# Designing a minibinder against a TetR-type helix-turn-helix protein

The target is an HTH tetR-type domain-containing protein from a Marinimicrobia bacterium; proteins of this family are typically transcription regulators that bind DNA. The binder is an 87-residue minibinder built from three helices.

Target sequence: MDKTKKIILKEGFNSVIRNGIRSFTVESLASSLSMSKKTIYSYFPKKEILIKKIIDFRMKKLSNEFREIIQSQDDAIVQFIEVRNHHIKFANKLNLKKLTYIKARHPHIWEIIEQHRLDRKAIYMEIFKLAKSQSYLRSNLEPSTCASIYMNVINSTFQPDFLNNNELELNETIDHLRKILSYGFFNDKAINKMKKYGG

Starting design: NDLADKIADEAEADDSGPNPPIKRFFRKIIRFLRRRMRAVRDLKRALEDAEDNGAPEDYTDLIEFLKDLFEDLYEQKQAVKAKLAAV

Predicted structure:
């Protein structure tokens, strides 16, 4: 990818975080990069195309960051903790209400986000398969079922409407899920490893 | 962290198989490659974060080098893992 394209996409995502997609303008992005609008439009002919590419670029980057974690670790519990913690760090930057707005008003952008989410499920599948082979998984749990349940619980629990309707504070909910999911999936060997690693 | 210390830790974890010295050697190499991969990953991520936070330096070429280095280290680690499995 062209270096200038990457610069535009990186700062574009920072603008999306600060301003939201609803308030995003090419003018503001151009100003923050000390570029003309003409220069940005030469790479991305329309605002909608630019926003699509910004979201796709950052979701690809997130998925690659998860893959780098699993490639640089050979213990499934370490992989699980590091991927989870990295996902939480990213989620704290991301306003879940902004994603709800995208789904309602920008379905083609939402499809991009959903495809990347499907790819991230595969990463958790790899982690649970390794966990089983390393004797971390509780008896009679299958990795594919664990990955499906894990992804469904995370996706459903951290919807803005679910949190608001049940008056759930984000950090307290994260802490409860860490305990419930870890003790549910993993045996004492895994839990002891988590305690030593800090997770 | 000294490579020798890390090799000793790996050796203590390995008490199986008919060829302990050769398996221990391959496991030491895998651990070294894994630690180098993590260091490269963490540095690349720190440079990316610095750019996102407005650092005046241009780290694009270094980030691409670190990405390529990480991939090369991964391929080496997988190759050594294959050699270990064949022993």
């Amino acid at each position: 990818m062209d270096k200038t394209k990457k610069i535009i996409l990186k700062e574009g995502f920072n603008s999306v975080i600060r301003n939201g997609i609803r308030s995003f303008t090419v003018e503001s992005l151009a100003s923050s990069l000390s570029m003309s609008k003409k220069t940005i439009y030469s790479y991305f002919p329309k605002k909608e195309i630019l926003i699509k590419k910004i979201i796709d670029f950052r979701m690809k980057k997130l998925s690659n960051e998860f893959r780098e974690i699993i490639q640089s670790q050979d213990d499934a519990i370490v992989q699980f903790i590091e991927v989870r913690n990295h996902h939480i760090k990213f989620a704290n930057k991301l306003n879940l209400k902004k994603l709800t707005y995208i789904k309602a008003r920008h379905p083609h952008i939402w499809e991009i986000i959903e495809q990347h989410r499907l790819d991230r499920k595969a990463i958790y599948m790899e982690i649970f398969k390794l966990a089983k082979s390393q004797s971390y998984l509780r008896s009679n749990l299958e990795p594919s079922t664990c990955a499906s349940i894990y992804m469904n619980v995370i996706n459903s629990t951290f919807q803005p409407d679910f949190l608001n309707n049940n008056e759930l504070e984000l950090n307290e909910t994260i802490d409860h899920l860490r305990k419930i999911l870890s003790y549910g999936f993993f045996n004492d060997k895994a839990i002891n490893k988590m305690k030593k690693y800090g997770g | 962290n000294d490579l020798a210390d890390k090799i000793a830790d790996e050796a203590e974890a390995d008490d199986s198989g008919p060829n302990p010295p050769i398996k221990r050697f391959f496991r030491k190499i895998i651990r070294f490659l894994r630690r180098r991969m993590r260091a490269v990953r963490d540095l690349k991520r720190a440079l990316e974060d610095a750019e996102d936070n407005g650092a005046p330096e241009d780290y694009t070429d270094l980030i691409e080098f670190l990405k390529d280095l990480f991939e090369d280290l991964y391929e080496q680690k997988q190759a050594v893992k294959a050699k270990l499995a064949a022993v």

In the starting design, helices 2 and 3 of the binder supply most of the contacts. Binder Phe70 lies against target Glu68, Gln71 and Ser72, with binder Tyr74 beside it on Gln71. Around them is a ring of charge: binder Arg34, Lys77 and Lys81 form salt bridges with target Asp74, and binder Lys44 forms one with target Glu68. Binder Arg41 also touches Glu68, hydrogen-bonds to Ser72 and pairs with Glu82. At the edges, binder Glu51 and Asp58 pair with target Lys10 and Lys3, and binder Arg45 rests against target His86.

Everything here is computed, not measured: a structure prediction model supplies the poses, and its interface score, not an assay, decides each outcome.

## Trial 1: F25K

Tagged F25K, the binder is now predicted to bind the target as before. Position 25 is in helix 2, and neither the original Phe25 nor the new Lys25 makes a steady contact with the target. That probably explains the result: even a swap from aromatic to charged matters little away from the interface. The running best remains the starting design.

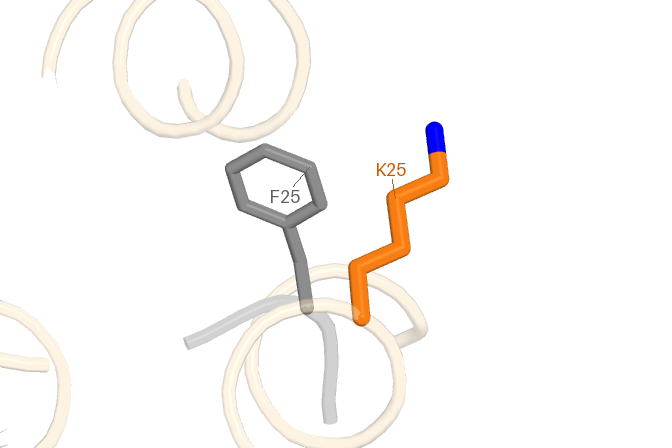
F25K in close-up, with the old side chain in gray and the new one in orange; no target residue (blue) is close enough to be drawn. The close-ups each come from a single predicted structure, whose polar contacts are dashed; the discussion ignores those that don't recur across predictions.

## Trial 2: F70D

The predicted binding outlook for F70D is negative, by a wide margin. Phe70, in helix 3, covers target Glu68, Gln71 and Ser72. With Asp70 the model no longer settles on a reliable pose, so its new contacts can't be read. A likely reason is that a small, negatively charged side chain cannot replace the ring, least of all beside the acidic Glu68. The running best is unchanged.

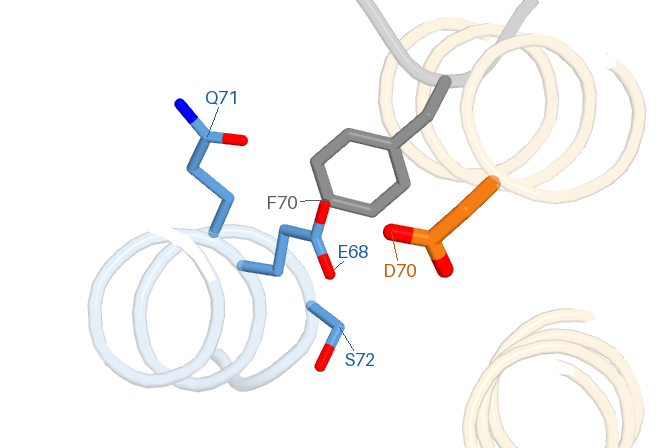
F70D in close-up, with target Glu68, Gln71 and Ser72.

## Trial 3: K77R

Carrying K77R, the binder is predicted to bind worse than the running best. Lys77, in helix 3, hydrogen-bonds to the backbone of target Gln71 and forms a salt bridge with target Asp74. Arg77 keeps the first contact but loses the second, and the neighboring binder Lys81 loses its own salt bridge with Asp74. Binder Arg38 gains a hydrogen bond to the backbone of target Ser72. Since arginine is also positive, charge alone doesn't explain the drop; the weaker hold on Asp74 may. The mutation is not carried forward.

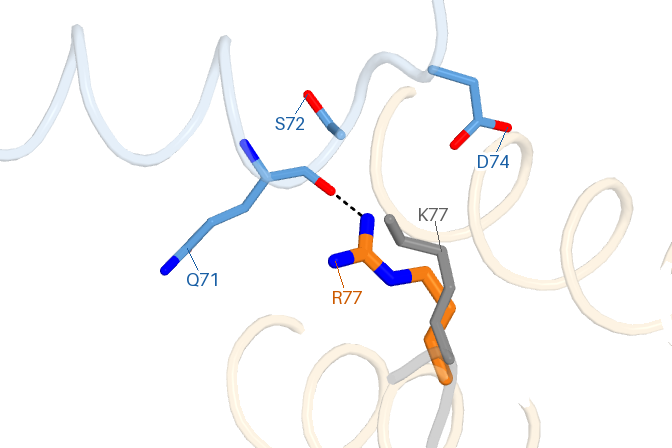
K77R in close-up, with target Gln71, Ser72 and Asp74.

## Trial 4: F70E

With F70E, the binder is predicted to hold the target far less firmly. This mutation returns to Phe70 and its contacts with target Glu68, Gln71 and Ser72. Once more the modelled pose is too uncertain to say what the new side chain touches. Glutamate is longer than aspartate but has the same negative charge and no ring, which probably suits a surface containing Glu68 just as poorly. The running best is still the starting design.

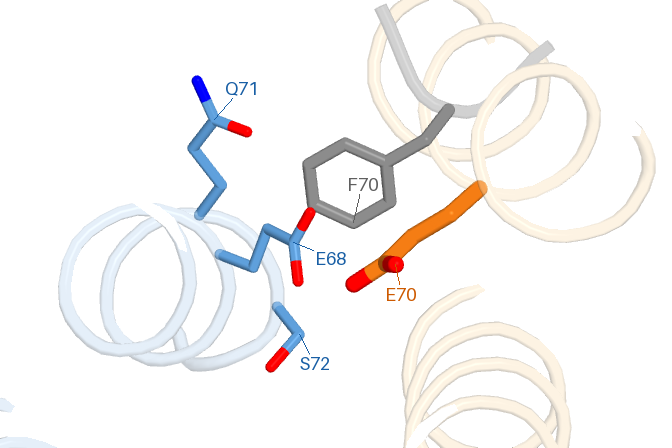
F70E in close-up, with target Glu68, Gln71 and Ser72.

## Trial 5: R45T

Tagged R45T, the binder is now predicted to bind the target less readily. Arg45, in helix 2, lies against target His86, whereas Thr45 makes no steady contact at all. Threonine is much shorter, so it probably can't reach across to the target. The running best keeps Arg45.

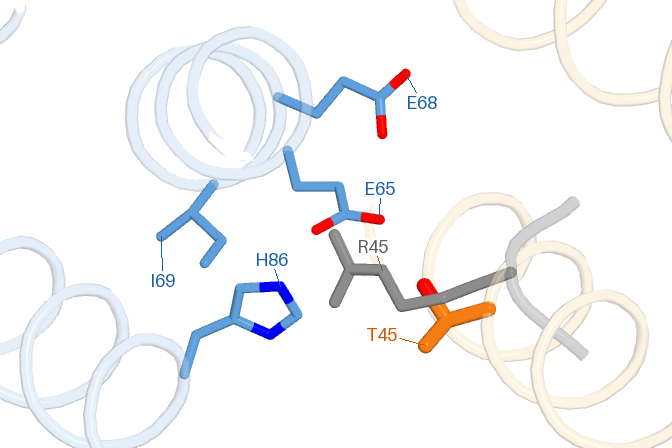
R45T in close-up, with target Glu65, Glu68, Ile69 and His86.

## Trial 6: K77E

The predicted binding outlook for K77E is negative. Glu77 loses both the hydrogen bond to the backbone of target Gln71 and the salt bridge with target Asp74. Elsewhere, binder Lys81 lets go of Asp74, Arg34 of Gln73 and Arg45 of His86, while binder Arg38 picks up Gln73 and the backbone of Ser72. Placing a negative charge near the acidic Asp74 is the likely fault. The running best keeps Lys77.

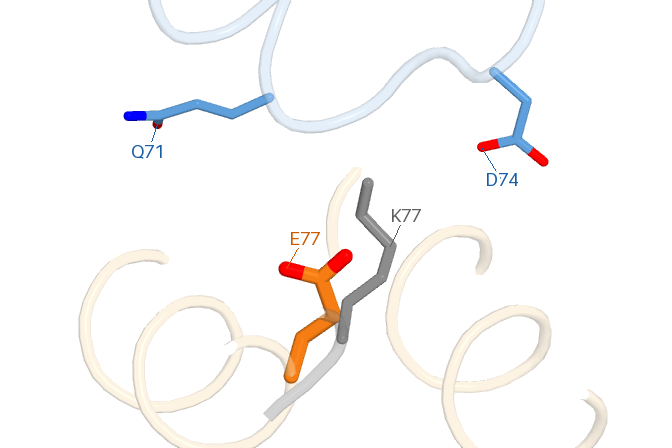
K77E in close-up, with target Gln71 and Asp74.

## Trial 7: Y74D

Carrying Y74D, the binder is predicted to bind worse than the running best. Binder Tyr74, in helix 3, rests against target Gln71; Asp74 in its place only grazes that residue. Binder Lys77 and Lys81 also lose their salt bridges with the target's own Asp74, and binder Arg34 loses Gln73, though Arg38 gains a hydrogen bond to the backbone of Ser72. The small side chain probably leaves Gln71 poorly covered. The running best does not change.

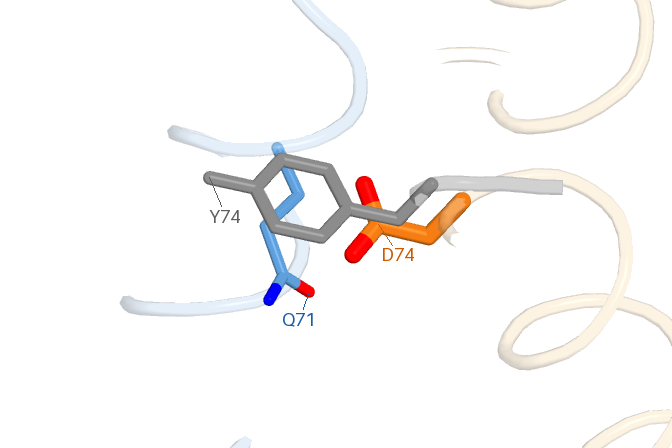
Y74D in close-up, with target Gln71.

## Trial 8: L3K

With L3K, the binder is predicted to hold the target more firmly. Leu3, near the start of helix 1, has no steady contact, but Lys3 lies along target Tyr197. Binder Ile7, one turn on, now meets target Asp75, Val78 and Tyr197. In exchange, binder Arg41 gives up its salt bridge with Glu82, and Arg45 its contact with His86. The long lysine chain probably helps by covering the tyrosine ring. The running best now carries L3K.

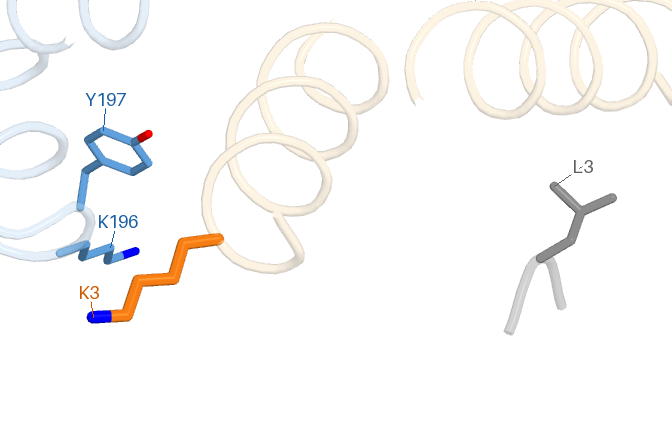
L3K in close-up, with the old binder laid onto the new pose and target Lys196 and Tyr197 shown.

## Trial 9: A8D

Tagged A8D, the binder is now predicted to bind the target less readily. Ala8, in helix 1, only brushes target Asp74 and Asp75. Asp8 sits against Asp74 and hydrogen-bonds to the backbone of Asp75, yet its charge lies close to Asp75's, and binder Arg34 loses Ser72 and Gln73. Repulsion between negative charges probably outweighs the new hydrogen bond. L3K remains the only mutation carried.

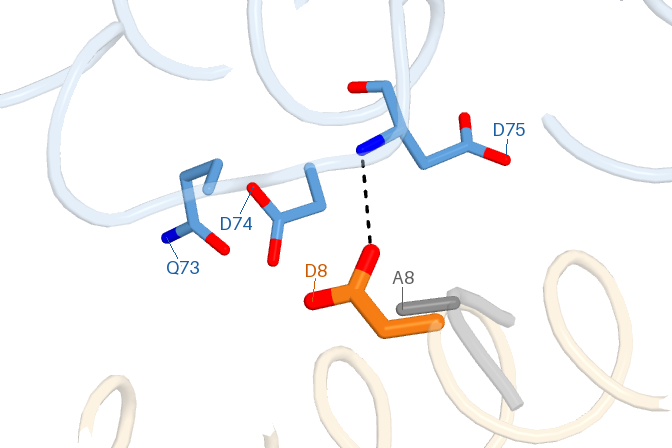
A8D in close-up, with target Gln73, Asp74 and Asp75.

## Trial 10: R45W

The predicted binding outlook for R45W is positive. In the running best, Arg45 hydrogen-bonds to the backbone of target Glu65 and forms a salt bridge with target Glu68. Trp45 instead spreads over Glu65, Ile69 and His86 while hydrogen-bonding to Glu68. Its broad aromatic surface probably makes up for the lost charge. The running best now carries L3K and R45W.

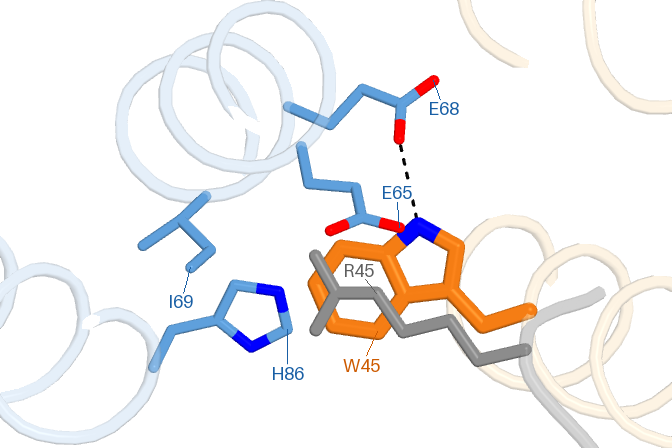
R45W in close-up, with target Glu65, Glu68, Ile69 and His86.

## Trial 11: Y74W

Carrying Y74W, the binder is predicted to bind like the running best. Tyr74 and Trp74 both lie against target Gln71, so one aromatic ring seems to do the other's job. The one other change is binder Glu12 coming near the like charge of target Asp74. The running best keeps Tyr74.

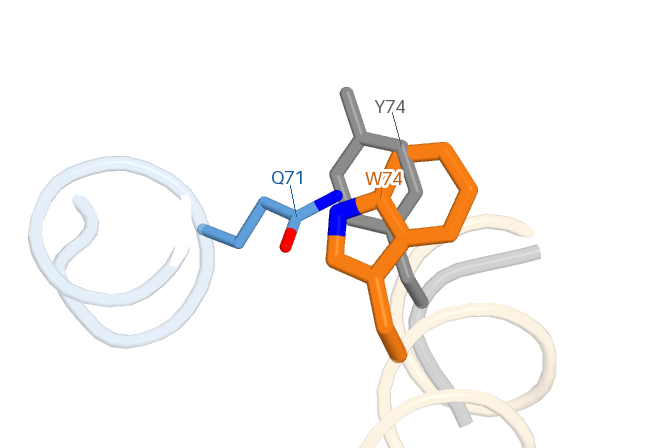
Y74W in close-up, with target Gln71.

## Trial 12: R41N

With R41N, the binder is predicted to hold the target far less firmly. Arg41, in helix 2, rests against target Glu68 and hydrogen-bonds to target Ser72. Asn41 still touches Glu68 but loses Ser72, and binder Arg34 loses Gln73. Asparagine is shorter and uncharged, so it probably answers the acidic Glu68 less well. The running best keeps Arg41.

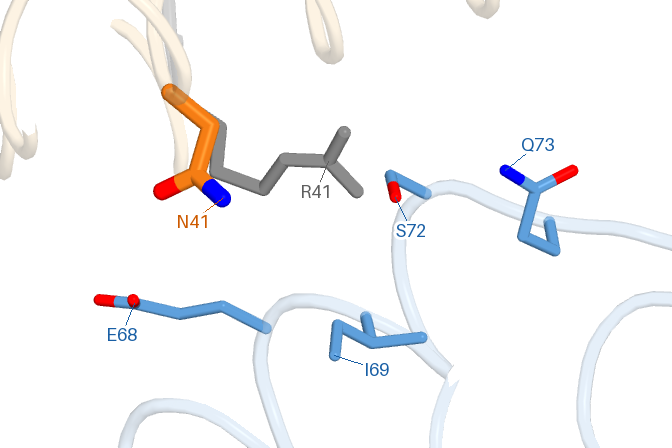
R41N in close-up, with target Glu68, Ile69, Ser72 and Gln73.

## Trial 13: A11V

Tagged A11V, the binder is now predicted to bind the target as before. Ala11, in helix 1, makes only slight contact with target Asp75, Tyr136 and Lys193. Val11 settles against Gln134 and Tyr136. The extra contact is probably too small to count for much. The running best keeps Ala11.

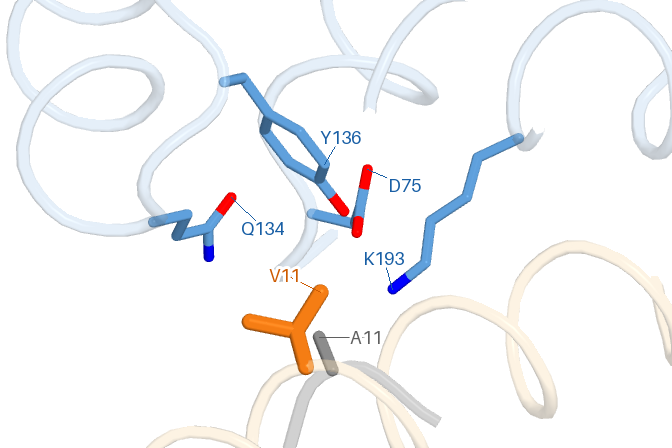
A11V in close-up, with target Asp75, Gln134, Tyr136 and Lys193.

## Trial 14: F70L

The predicted binding outlook for F70L is negative. Leu70 still rests against target Glu68 but loses Gln71 and Ser72, both covered by Phe70. Binder Glu12 also comes near target Asp74, a like charge. Leucine is greasy but smaller and has no ring, so it probably covers too little of this surface. The running best keeps Phe70.

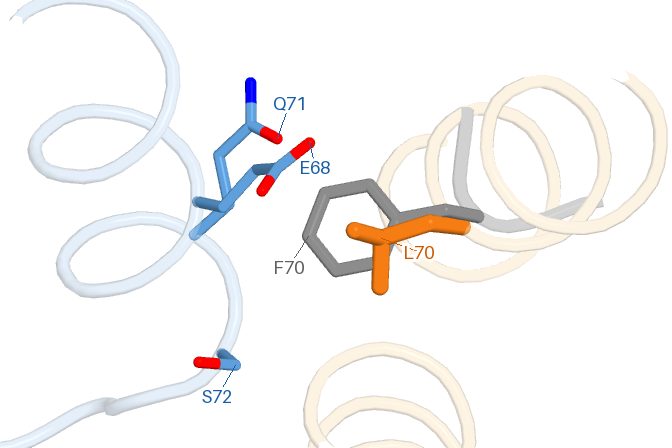
F70L in close-up, with target Glu68, Gln71 and Ser72.

## Trial 15: E10Q

Carrying E10Q, the binder is predicted to bind like the running best. Glu10, in helix 1, has only a faint contact with target Lys193, and so does Gln10. Losing the negative charge probably costs little because the contact is so slight. The running best keeps Glu10.

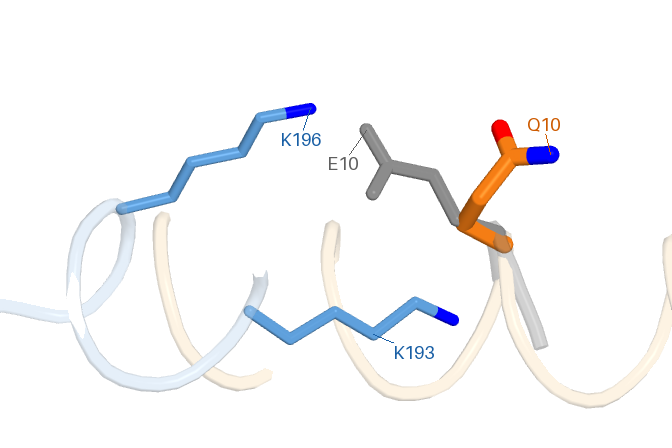
E10Q in close-up, with target Lys193 and Lys196.

## Trial 16: K44Y

With K44Y, the binder is predicted to hold the target just as firmly. Lys44, in helix 2, forms a salt bridge with target Glu68; Tyr44 hydrogen-bonds to the same residue and lies against it. One kind of polar contact seems to stand in for the other. The running best keeps Lys44.

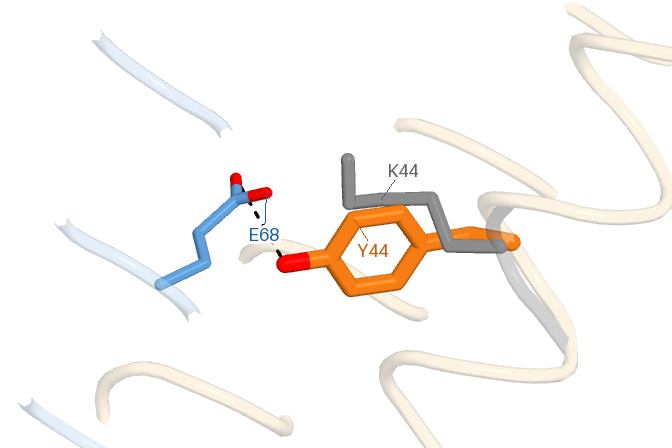
K44Y in close-up, with target Glu68.

## Trial 17: A11E

Tagged A11E, the binder is now predicted to bind the target as before. Glu11 forms salt bridges with target Lys189 and Lys193, where Ala11 has only slight contacts. The charges match well, and the contacts don't explain why nothing is gained. The mutation is not carried forward.

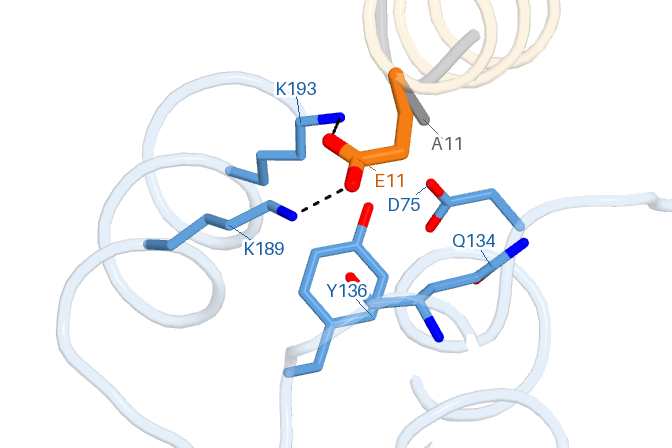
A11E in close-up, with target Asp75, Gln134, Tyr136, Lys189 and Lys193.

## The final design

The overall best is the starting design with L3K and R45W, predicted to bind far better than the start, in a pose the model is confident about.

Final design: NDKADKIADEAEADDSGPNPPIKRFFRKIIRFLRRRMRAVRDLKWALEDAEDNGAPEDYTDLIEFLKDLFEDLYEQKQAVKAKLAAV

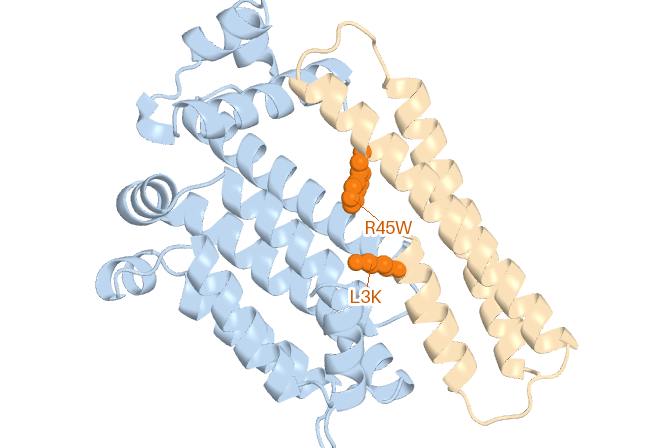
The whole final complex, with the target in pale blue, the binder in pale orange and the side chains that differ from the start as orange spheres.

## What this target wants from a binder

The predictions favor an aromatic core on helix 3. Position 70 wants phenylalanine over target Glu68, Gln71 and Ser72: leucine is predicted to be worse, and aspartate and glutamate far worse. Position 74 accepts tyrosine or tryptophan against Gln71, but not aspartate.

Around that core, the target's acidic residues call for basic partners. Lysine is the best choice tried at position 77, near Asp74; even arginine is predicted to lose ground. Arginine at 41 looks important beside Glu68 and Ser72, at least compared with asparagine. Position 44 is more forgiving, since lysine and tyrosine both satisfy Glu68.

Two further positions reward reach. At 45, tryptophan over Glu65, Ile69 and His86 is favored over arginine, while threonine looks too short. At 3, lysine against Tyr197 is favored over leucine, though Ile7's new contacts arrive with it, so the gain may not be lysine's alone.

What to avoid is negative charge facing Glu68, Asp74 or Asp75, as at positions 70, 77 and 8, and small side chains where a ring or a long chain is doing the work. Positions 10, 11 and 25 tolerate the changes tried, so they offer little leverage. The salt bridges from binder Glu51, Asp52 and Asp58 to target Lys10, Lys61 and Lys3 look sensible, but no trial tests them.